# Lecture Notes: Reading a Designed Interface on a YfiR Family Protein

The target is a YfiR family protein from *Paraburkholderia*, possibly one domain of it.

Target sequence: MRKTVQALLIAGVFVSALFWRSESHAQVDEAALKAAFIFNFTVFVTWPPGALADGHVVVCAGAGGSLTPALQKLSGRAANGMTWVVRVIAPAPGEGGANTCNVVVVSGADAAARALRSLAAARQPVLVIGTDEEAAQAAPGILLFRDGDHVRFDIDNSQLVRRNLVASSRLLSLARSIQ

Starting minibinder, 71 residues: SEFEELKSEFEEFKDSGSPNDRRRQRRLERRFERLLREAREALAEGGSEEAERALFELNEYYFRFKIAVSA

Co-folded model of the target and the binder:
Amino acid sequence: MRKTVQALLIAGVFVSALFWRSESHAQVDEAALKAAFIFNFTVFVTWPPGALADGHVVVCAGAGGSLTPALQKLSGRAANGMTWVVRVIAPAPGEGGANTCNVVVVSGADAAARALRSLAAARQPVLVIGTDEEAAQAAPGILLFRDGDHVRFDIDNSQLVRRNLVASSRLLSLARSIQ
Amino acid sequence: SEFEELKSEFEEFKDSGSPNDRRRQRRLERRFERLLREAREALAEGGSEEAERALFELNEYYFRFKIAVSA
Repeated sequence: MRKTVQALLIAGVFVSALFWRSESHAQVDEAALKAAFIFNFTVFVTWPPGALADGHVVVCAGAGGSLTPALQKLSGRAANGMTWVVRVIAPAPGEGGANTCNVVVVSGADAAARALRSLAAARQPVLVIGTDEEAAQAAPGILLFRDGDHVRFDIDNSQLVRRNLVASSRLLSLARSIQ
Repeated sequence: SEFEELKSEFEEFKDSGSPNDRRRQRRLERRFERLLREAREALAEGGSEEAERALFELNEYYFRFKIAVSA
């Protein structure tokens, strides 16, 4: 009787853990990878002089964005003389009000997508990064997507140039496609 | 640790002045991809801040490696 009760409790825990683990682990893995790619993009893209106040690269992401937790873990991280500052943008009043963005990260289902696009439209230079295939509708400068076990990206280099951004030639060579 | 060995080998590769050593490039690429896969699997099995940091650092070095060999 005690062994039967223990087996049911153990089985229940295992089933819950397996279900929770399967979905949670897949999403965390992809989000961590995409956040790392975005960090690398900021290292290999050059902003014009004066665009990065105090050596800070301000990365703006939506409050409900799927990558936002992973991006927030990178806030304060330094590389190549820049320090990341991550700002979370609400979808409603104050849609990007006084916030300055050097990078805008948008997903297709992001409730803050309108506010993020408004911030990008009002400011140049700004790097617009789409984080899924649905974000292609926002015409991002760099579009991330998953291809099997890999994360890949496309670059709209004409947009980067129009925004006074310079992607390194080596970064361009890694893109799946370039416009 | 295997990651520390890989970082060392990458730095040696950069310092060798022989960016066209395709055998060494392929070996480094395979090691990076294997460690990235293992880190992803570790995160999926019982994710932790250590596993997330390892995945980030591996991916950062892999990106630098791809940049270095893309000439």

Every structure and every change in binding described here was computed by a structure prediction model that judged each variant's interface; nothing was measured in a laboratory.

## 1. L43A, G46N, F56M, I67Y

The first candidate carried four substitutions into the starting design, which served as the first baseline: L43A and G46N in helix 2, F56M and I67Y in helix 3. It was a poorer predicted binder, so the baseline stayed as it was. In the baseline, binder Leu43 lay against target Val28 and Asp29, and Gly46 came only near target His25. Binder Phe56 sat among target Ala36, Phe39, Leu74 and Arg77, while Ile67 rested on target Phe44, Arg170 and Leu174. The model could not place the variant with confidence, so its new contacts are unknown. One likely factor is that methionine gave up the aromatic ring at position 56, but four changes came together and none can be singled out.

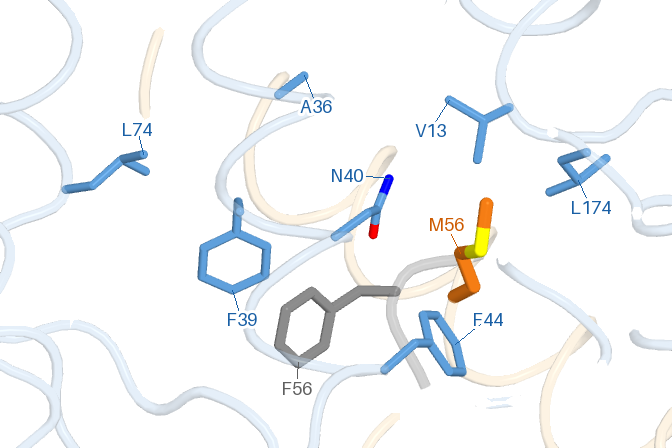
Close-up of F56M, with the old side chain gray, the new one orange and the target's residues blue, including Ala36, Phe39, Leu74 and Asn40. These views use one predicted model apiece and draw its polar contacts as dashes; the text follows the consensus of the predictions, so the two can differ.

## 2. R40Y, L43G, I67Q, V69Y

The second candidate combined R40Y and L43G in helix 2 with I67Q and V69Y near the end of helix 3. These substitutions were predicted to be deleterious as a set, and the baseline was kept. Before the change, binder Arg40 lay against target Asp29, an oppositely charged residue, and Leu43 touched Asp29 and Val28. Binder Ile67 covered target Phe44, Arg170 and Leu174, whereas Val69 had no lasting contact with the target. No reliable placement was available for the variant. Glycine has no side chain with which to replace leucine's contacts, which may have contributed, though the set does not separate its members.

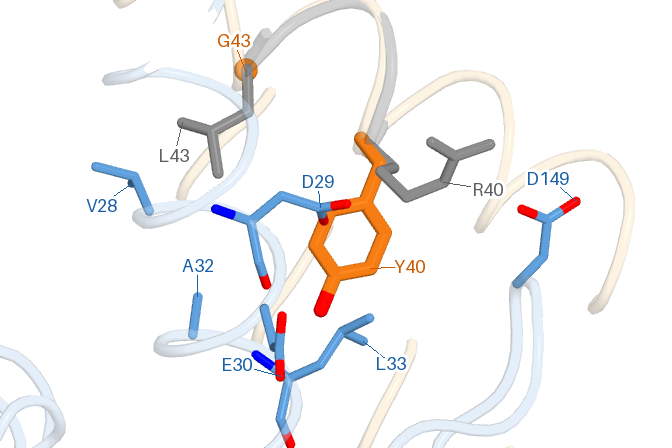
Close-up of R40Y and L43G, laid onto the earlier design's pose, with target Val28, Asp29, Leu33 and Asp149.

## 3. L43I, E52R, F63I, S70N

Here the substitutions were L43I in helix 2, E52R and F63I in helix 3, and S70N in the loop at the binder's end. The candidate was expected to be a weaker binder than the baseline, and none of its changes was carried forward. In the baseline, binder Glu52 touched target Val28 and formed a salt bridge with target Lys73. Binder Phe63 filled a largely greasy region made by target Phe37, Asn40, Phe41, Phe44, Leu171 and Leu174, and Ser70 hydrogen-bonded to target Ser173. Leu43 again met target Val28 and Asp29. The variant's own contacts could not be read with confidence. E52R would put a positive charge where a negative one had faced Lys73, a plausible handicap, but its share of the result is unknown.

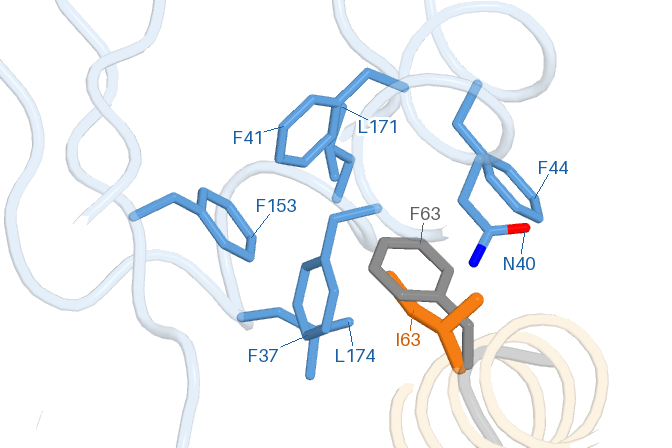
Close-up of F63I, laid onto the earlier design's pose, with target Phe37, Phe41, Phe44, Phe153, Leu171 and Leu174.

## 4. R40H, F56L, I67M, A68V

The fourth candidate placed R40H in helix 2 and F56L, I67M and A68V in helix 3. Compared with the baseline, it was a poorer predicted binder, and the baseline did not change. Binder Arg40 had rested on target Asp29, and Phe56 on target Ala36, Phe39, Leu74 and Arg77. Ile67 had covered target Phe44, Arg170 and Leu174, with Ala68 only grazing Arg170. The model gave no trustworthy position for the new side chains. Leucine is greasy but smaller than phenylalanine and not aromatic, so F56L may have filled its site less well; the other three substitutions could equally have mattered.

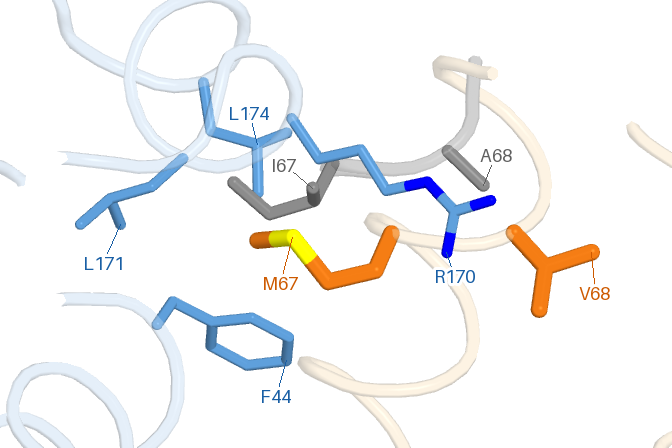
Close-up of I67M and A68V, with target Phe44, Arg170, Leu171 and Leu174.

## 5. N59A, R64Q

This candidate made two substitutions in helix 3, N59A and R64Q. Together they were predicted to be strongly beneficial, and both were carried into a new baseline. Binder Asn59 had lain against target Leu33; Ala59 made only light contact with target Leu33 and Ala36. Binder Arg64 had no lasting partner, while Gln64 came near target Asn40. The binder also shifted on the target: Phe63 added target Phe153 to its contacts and Ser70 added target Leu174, while Glu52 lost target Val28. Small, nonpolar alanine may suit the surface near Leu33 and Ala36 better than polar asparagine. The pair was not separated, however, and these modest local contacts do not fully explain so large a gain.

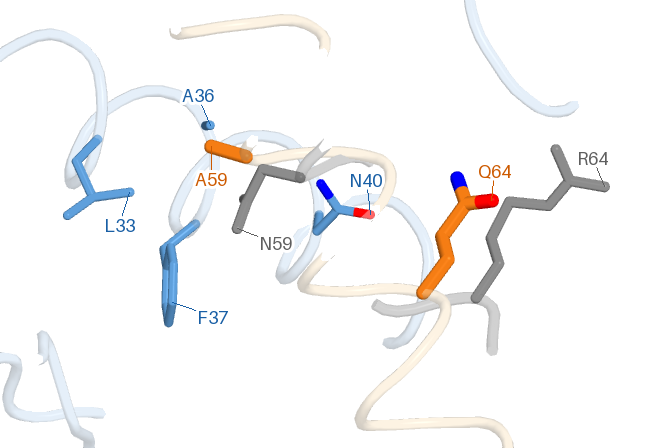
Close-up of N59A and R64Q, with target Leu33, Ala36, Phe37 and Asn40.

## 6. R40A, K66E

Starting from the new baseline, the next candidate paired R40A in helix 2 with K66E in helix 3. The pair was predicted to be strongly deleterious, so Arg40 and Lys66 stayed. In this baseline, the side chain of binder Arg40 hydrogen-bonded to the backbone of target Asp149, although it also sat near target Arg146, which has the same charge. Binder Lys66 lay against target Leu174. The variant had no dependable pose to compare. Alanine cannot make the hydrogen bond that arginine's side chain made, which probably counted against it, but K66E also reversed a charge and the two effects cannot be divided.

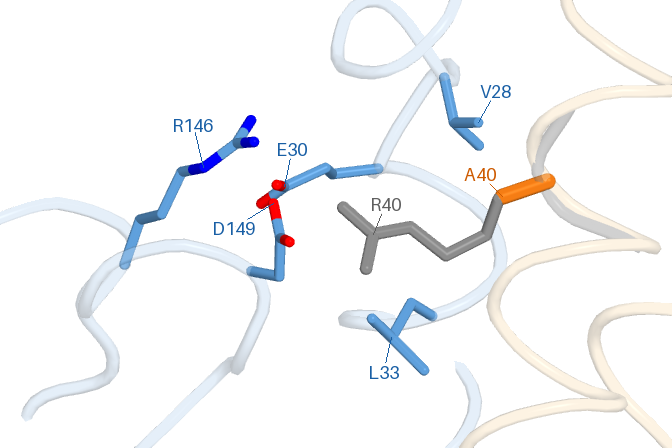
Close-up of R40A, laid onto the earlier design's pose, with target Val28, Leu33, Arg146 and Asp149.

## 7. A44E, F56L

The seventh candidate joined A44E in helix 2 to F56L in helix 3. It was expected to be a far weaker binder than the baseline, and neither substitution was kept. Binder Ala44 had no lasting contact with the target. Binder Phe56, by contrast, was surrounded by target Ala35, Ala36, Phe39, Leu74 and Arg77. No confident arrangement was predicted for either new side chain. Losing phenylalanine's size and aromatic ring is a reasonable suspect, yet the introduced negative charge at position 44 may also have played a part.

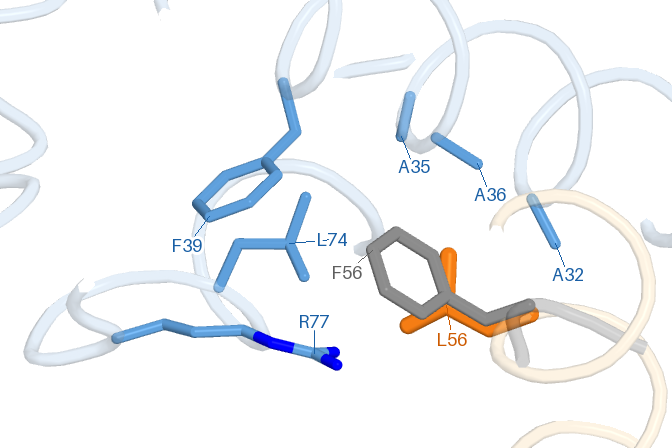
Close-up of F56L, with target Ala35, Ala36, Phe39, Leu74 and Arg77.

## 8. A44R

This candidate changed one residue, A44R in helix 2. The substitution was predicted to be beneficial, and Arg44 became part of the baseline. Where binder Ala44 had made no steady contact, Arg44 reached target His25, Ala26 and Asp29, and formed a salt bridge with Asp29. The gain probably reflects a long, positively charged side chain meeting a negatively charged target residue. Because nothing else was altered, the predicted improvement can be assigned to this substitution.

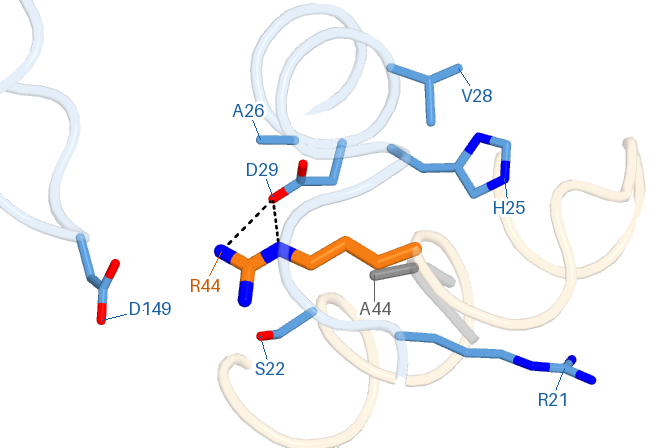
Close-up of A44R, with target His25, Ala26, Val28 and Asp29.

## 9. E45Y, L55D, F63Y, I67M

Four substitutions were made on the updated baseline: E45Y in helix 2, and L55D, F63Y and I67M in helix 3. As a group they made a far poorer predicted binder, and the baseline was retained. Binder Glu45 had only brushed target Arg21. Binder Leu55 lay on target Asp29 and Ala32, and Phe63 on target Phe37, Asn40, Phe41, Phe44, Phe153, Leu171 and Leu174. Binder Ile67 touched target Phe44, Arg170, Leu171 and Leu174, and its backbone hydrogen-bonded to Arg170. The variant's contacts could not be resolved with confidence. L55D would set a negative charge near target Asp29, which is likely unfavorable, but the decline cannot be pinned on it alone.

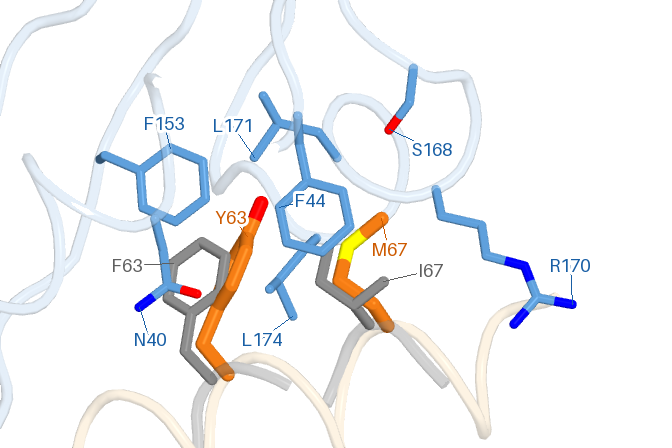
Close-up of F63Y and I67M, laid onto the earlier design's pose, with target Asn40, Phe44, Phe153, Arg170, Leu171 and Leu174.

## 10. G46S, E60Y, I67V, S70A

The tenth candidate combined G46S in helix 2, E60Y and I67V in helix 3, and S70A in the terminal loop. It was a better predicted binder than the baseline, and all four substitutions were carried forward. Position 46 had no steady target contact before or after. Binder Glu60 had touched target Phe39 and formed a salt bridge with target Arg77; Tyr60 touched Phe39 and Asn40, and its backbone hydrogen-bonded to Asn40. Binder Glu57 took up a salt bridge with Arg77. Val67 kept target Phe44, Arg170 and Leu174 but lost Leu171 and the backbone hydrogen bond to Arg170. Ser70 had hydrogen-bonded to the backbone of Arg170, while Ala70 lay against Arg170 and Leu174. Aromatic tyrosine may suit the neighborhood of Phe39, with Glu57 keeping Arg77's charge paired, though the benefit belongs to the set.

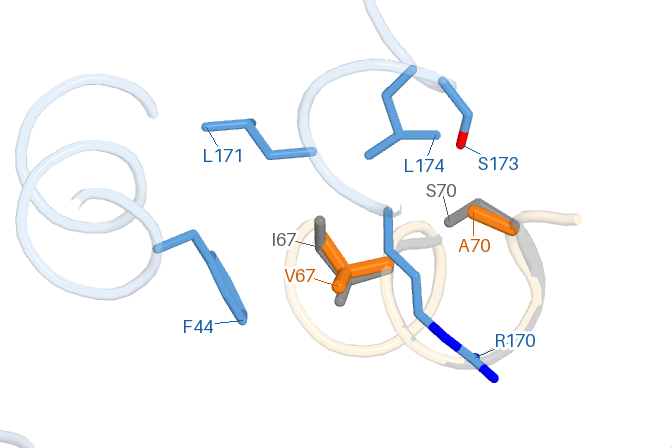
Close-up of I67V and S70A, with target Phe44, Arg170, Leu171, Ser173 and Leu174.

## 11. E52A

A single substitution, E52A in helix 3, was tested next. It was predicted to be neutral, and the baseline kept Glu52. Binder Glu52 had rested on target Lys73 and formed a salt bridge with it; Ala52 made only slight contact with target Ala32. Binder Glu49 moved into contact with Lys73, while Val67 and Ala70 lost their contacts with target Leu174. The new Glu49 contact may have offset the missing charge pair, since it brought another negatively charged residue to Lys73.

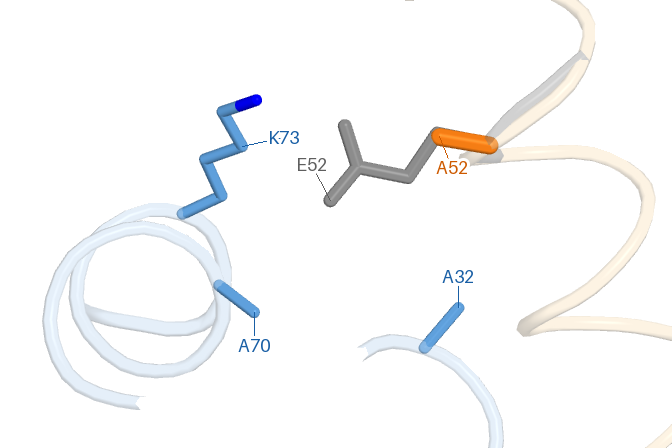
Close-up of E52A, with target Ala32, Ala70 and Lys73.

## 12. L43A, E49D

This candidate paired L43A in helix 2 with E49D in helix 3. Its predicted binding was about equal to the baseline's, and neither change was adopted. Binder Leu43 had covered target Val28 and Asp29, whereas Ala43 made only slight contact with target His25 and Asp29. Binder Glu49 had come near target Lys73; Asp49 formed a salt bridge with it. Elsewhere, binder Arg40 gained a salt bridge with target Asp149, and Glu52 exchanged its packing against Lys73 for contact with Val28. Ala70 lost target Leu174. The added charge pairs may have balanced the smaller side chain at position 43, but the two substitutions were not tested apart.

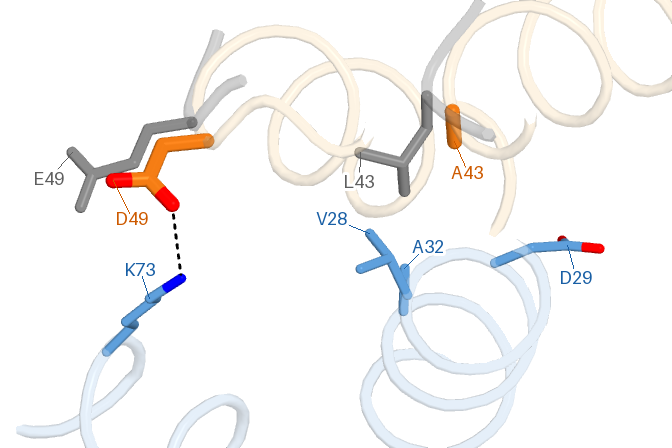
Close-up of L43A and E49D, with target Val28, Asp29, Ala32 and Lys73.

## 13. F56K, Q64G

Two helix 3 substitutions, F56K and Q64G, formed the next candidate. The combination was predicted to be strongly deleterious, and the baseline remained in place. Binder Phe56 had contacted target Ala35, Ala36, Phe39, Leu74 and Arg77. Lys56 instead touched target Ala32, and its side chain hydrogen-bonded to the backbone of target Ala70. Binder Gln64 had hydrogen-bonded to target Asn40 and touched Phe44; Gly64 kept only a faint contact with Asn40. Contacts were also lost between binder Leu55 and target Ala32, and between Ala70 and target Leu174, along with Tyr60's backbone hydrogen bond to Asn40. A charged lysine was probably a poor replacement for an aromatic ring in this mostly nonpolar site, although Q64G may have added to the damage.

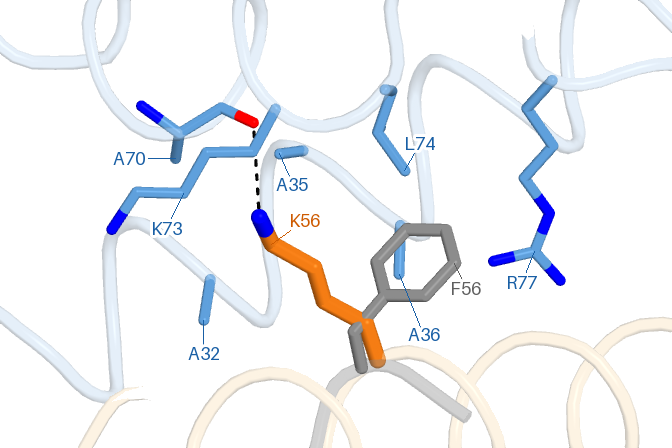
Close-up of F56K, with target Ala32, Ala35, Ala36, Ala70, Leu74 and Arg77.

## 14. E11D, R53D

The fourteenth candidate placed E11D in helix 1 and R53D in helix 3. Together they were predicted to be neutral, so the baseline was unchanged. Position 11 had no steady target contact with either side chain. Binder Arg53 likewise had none, but Asp53 formed a salt bridge with target Lys73, while Glu52 lost its packing against that same lysine. The new charge pair may have added little because Glu52 already served Lys73 in the baseline.

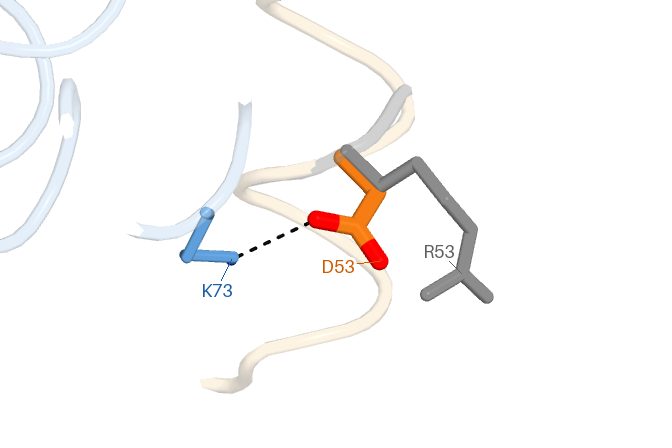
Close-up of R53D, with target Lys73.

## 15. L43A, R53D

The last candidate joined L43A in helix 2 to R53D in helix 3. It was expected to bind about as strongly as the baseline, and neither substitution was carried forward. Ala43 kept contact with target Asp29 but lost Val28. Asp53 formed a salt bridge with target Lys73. Binder Arg40 gained a salt bridge with target Asp149, the backbone of Glu45 hydrogen-bonded to target His25, and Glu52 gained Val28 while losing its packing against Lys73. The new polar contacts may have made up for leucine's lost bulk, leaving little net change.

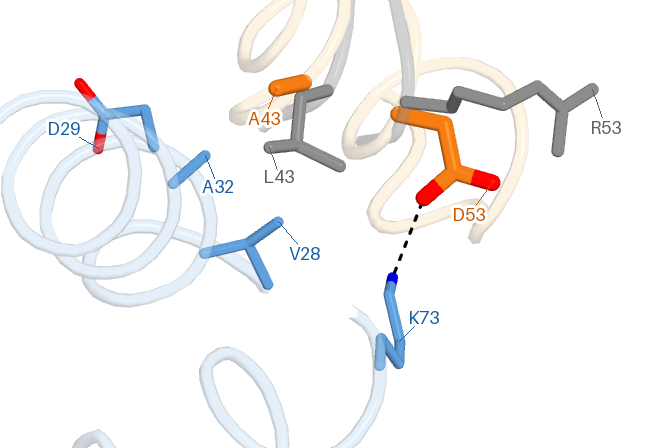
Close-up of L43A and R53D, with target Val28, Asp29, Ala32 and Lys73.

## The final design

The best predicted binder was the tenth candidate, which carries N59A, R64Q, A44R, G46S, E60Y, I67V and S70A. It was predicted to be far better than the starting design.

Final binder sequence: SEFEELKSEFEEFKDSGSPNDRRRQRRLERRFERLLREAREALRESGSEEAERALFELAYYYFQFKVAVAA

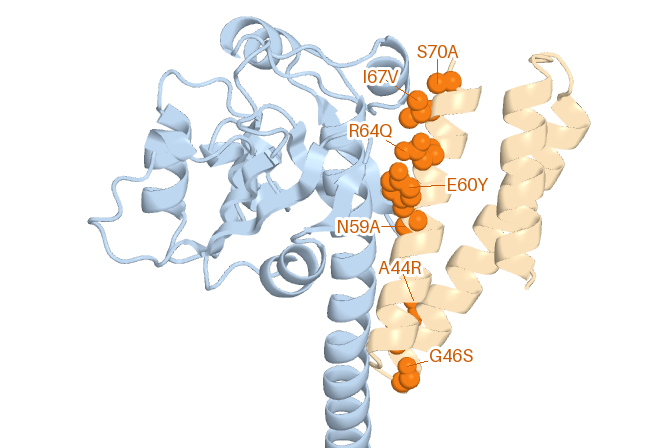
The whole final complex, with the target pale blue, the binder pale orange, and the side chains that differ from the start shown as orange spheres.

## What this target wants from a binder

The predictions favor a large aromatic core in helix 3. Phe56 faces target Ala35, Ala36, Phe39 and Leu74, and Phe63 faces target Phe37, Phe41, Phe44, Phe153, Leu171 and Leu174. Every candidate that replaced either phenylalanine was a poorer predicted binder, though always with other substitutions present. Position 67 favors a compact greasy residue: valine was accepted within a successful set, while tyrosine, glutamine and methionine appeared only in weaker ones. Leu55 also belongs to this nonpolar surface, and aspartate there is best avoided, with the same doubt.

Helix 2 favors positive charge near target Asp29. Arg44 has the clearest support because it was tested alone. Arg40 is worth keeping too, since tyrosine, histidine and alanine all appeared in poorer candidates, never in isolation. Target Lys73 favors a negatively charged partner, but Glu52 is not strictly required: alanine was neutral there, and positions 49 and 53 can also supply the charge. Leu43 seems tolerant, as alanine was neutral in two later pairs.

Ala59 with Gln64, and Tyr60 with Val67 and Ala70, are favored as combinations whose individual shares remain unknown. Overall, the predictions favor keeping the aromatic core intact, matching charges at the rim, and avoiding charged or undersized replacements in the core.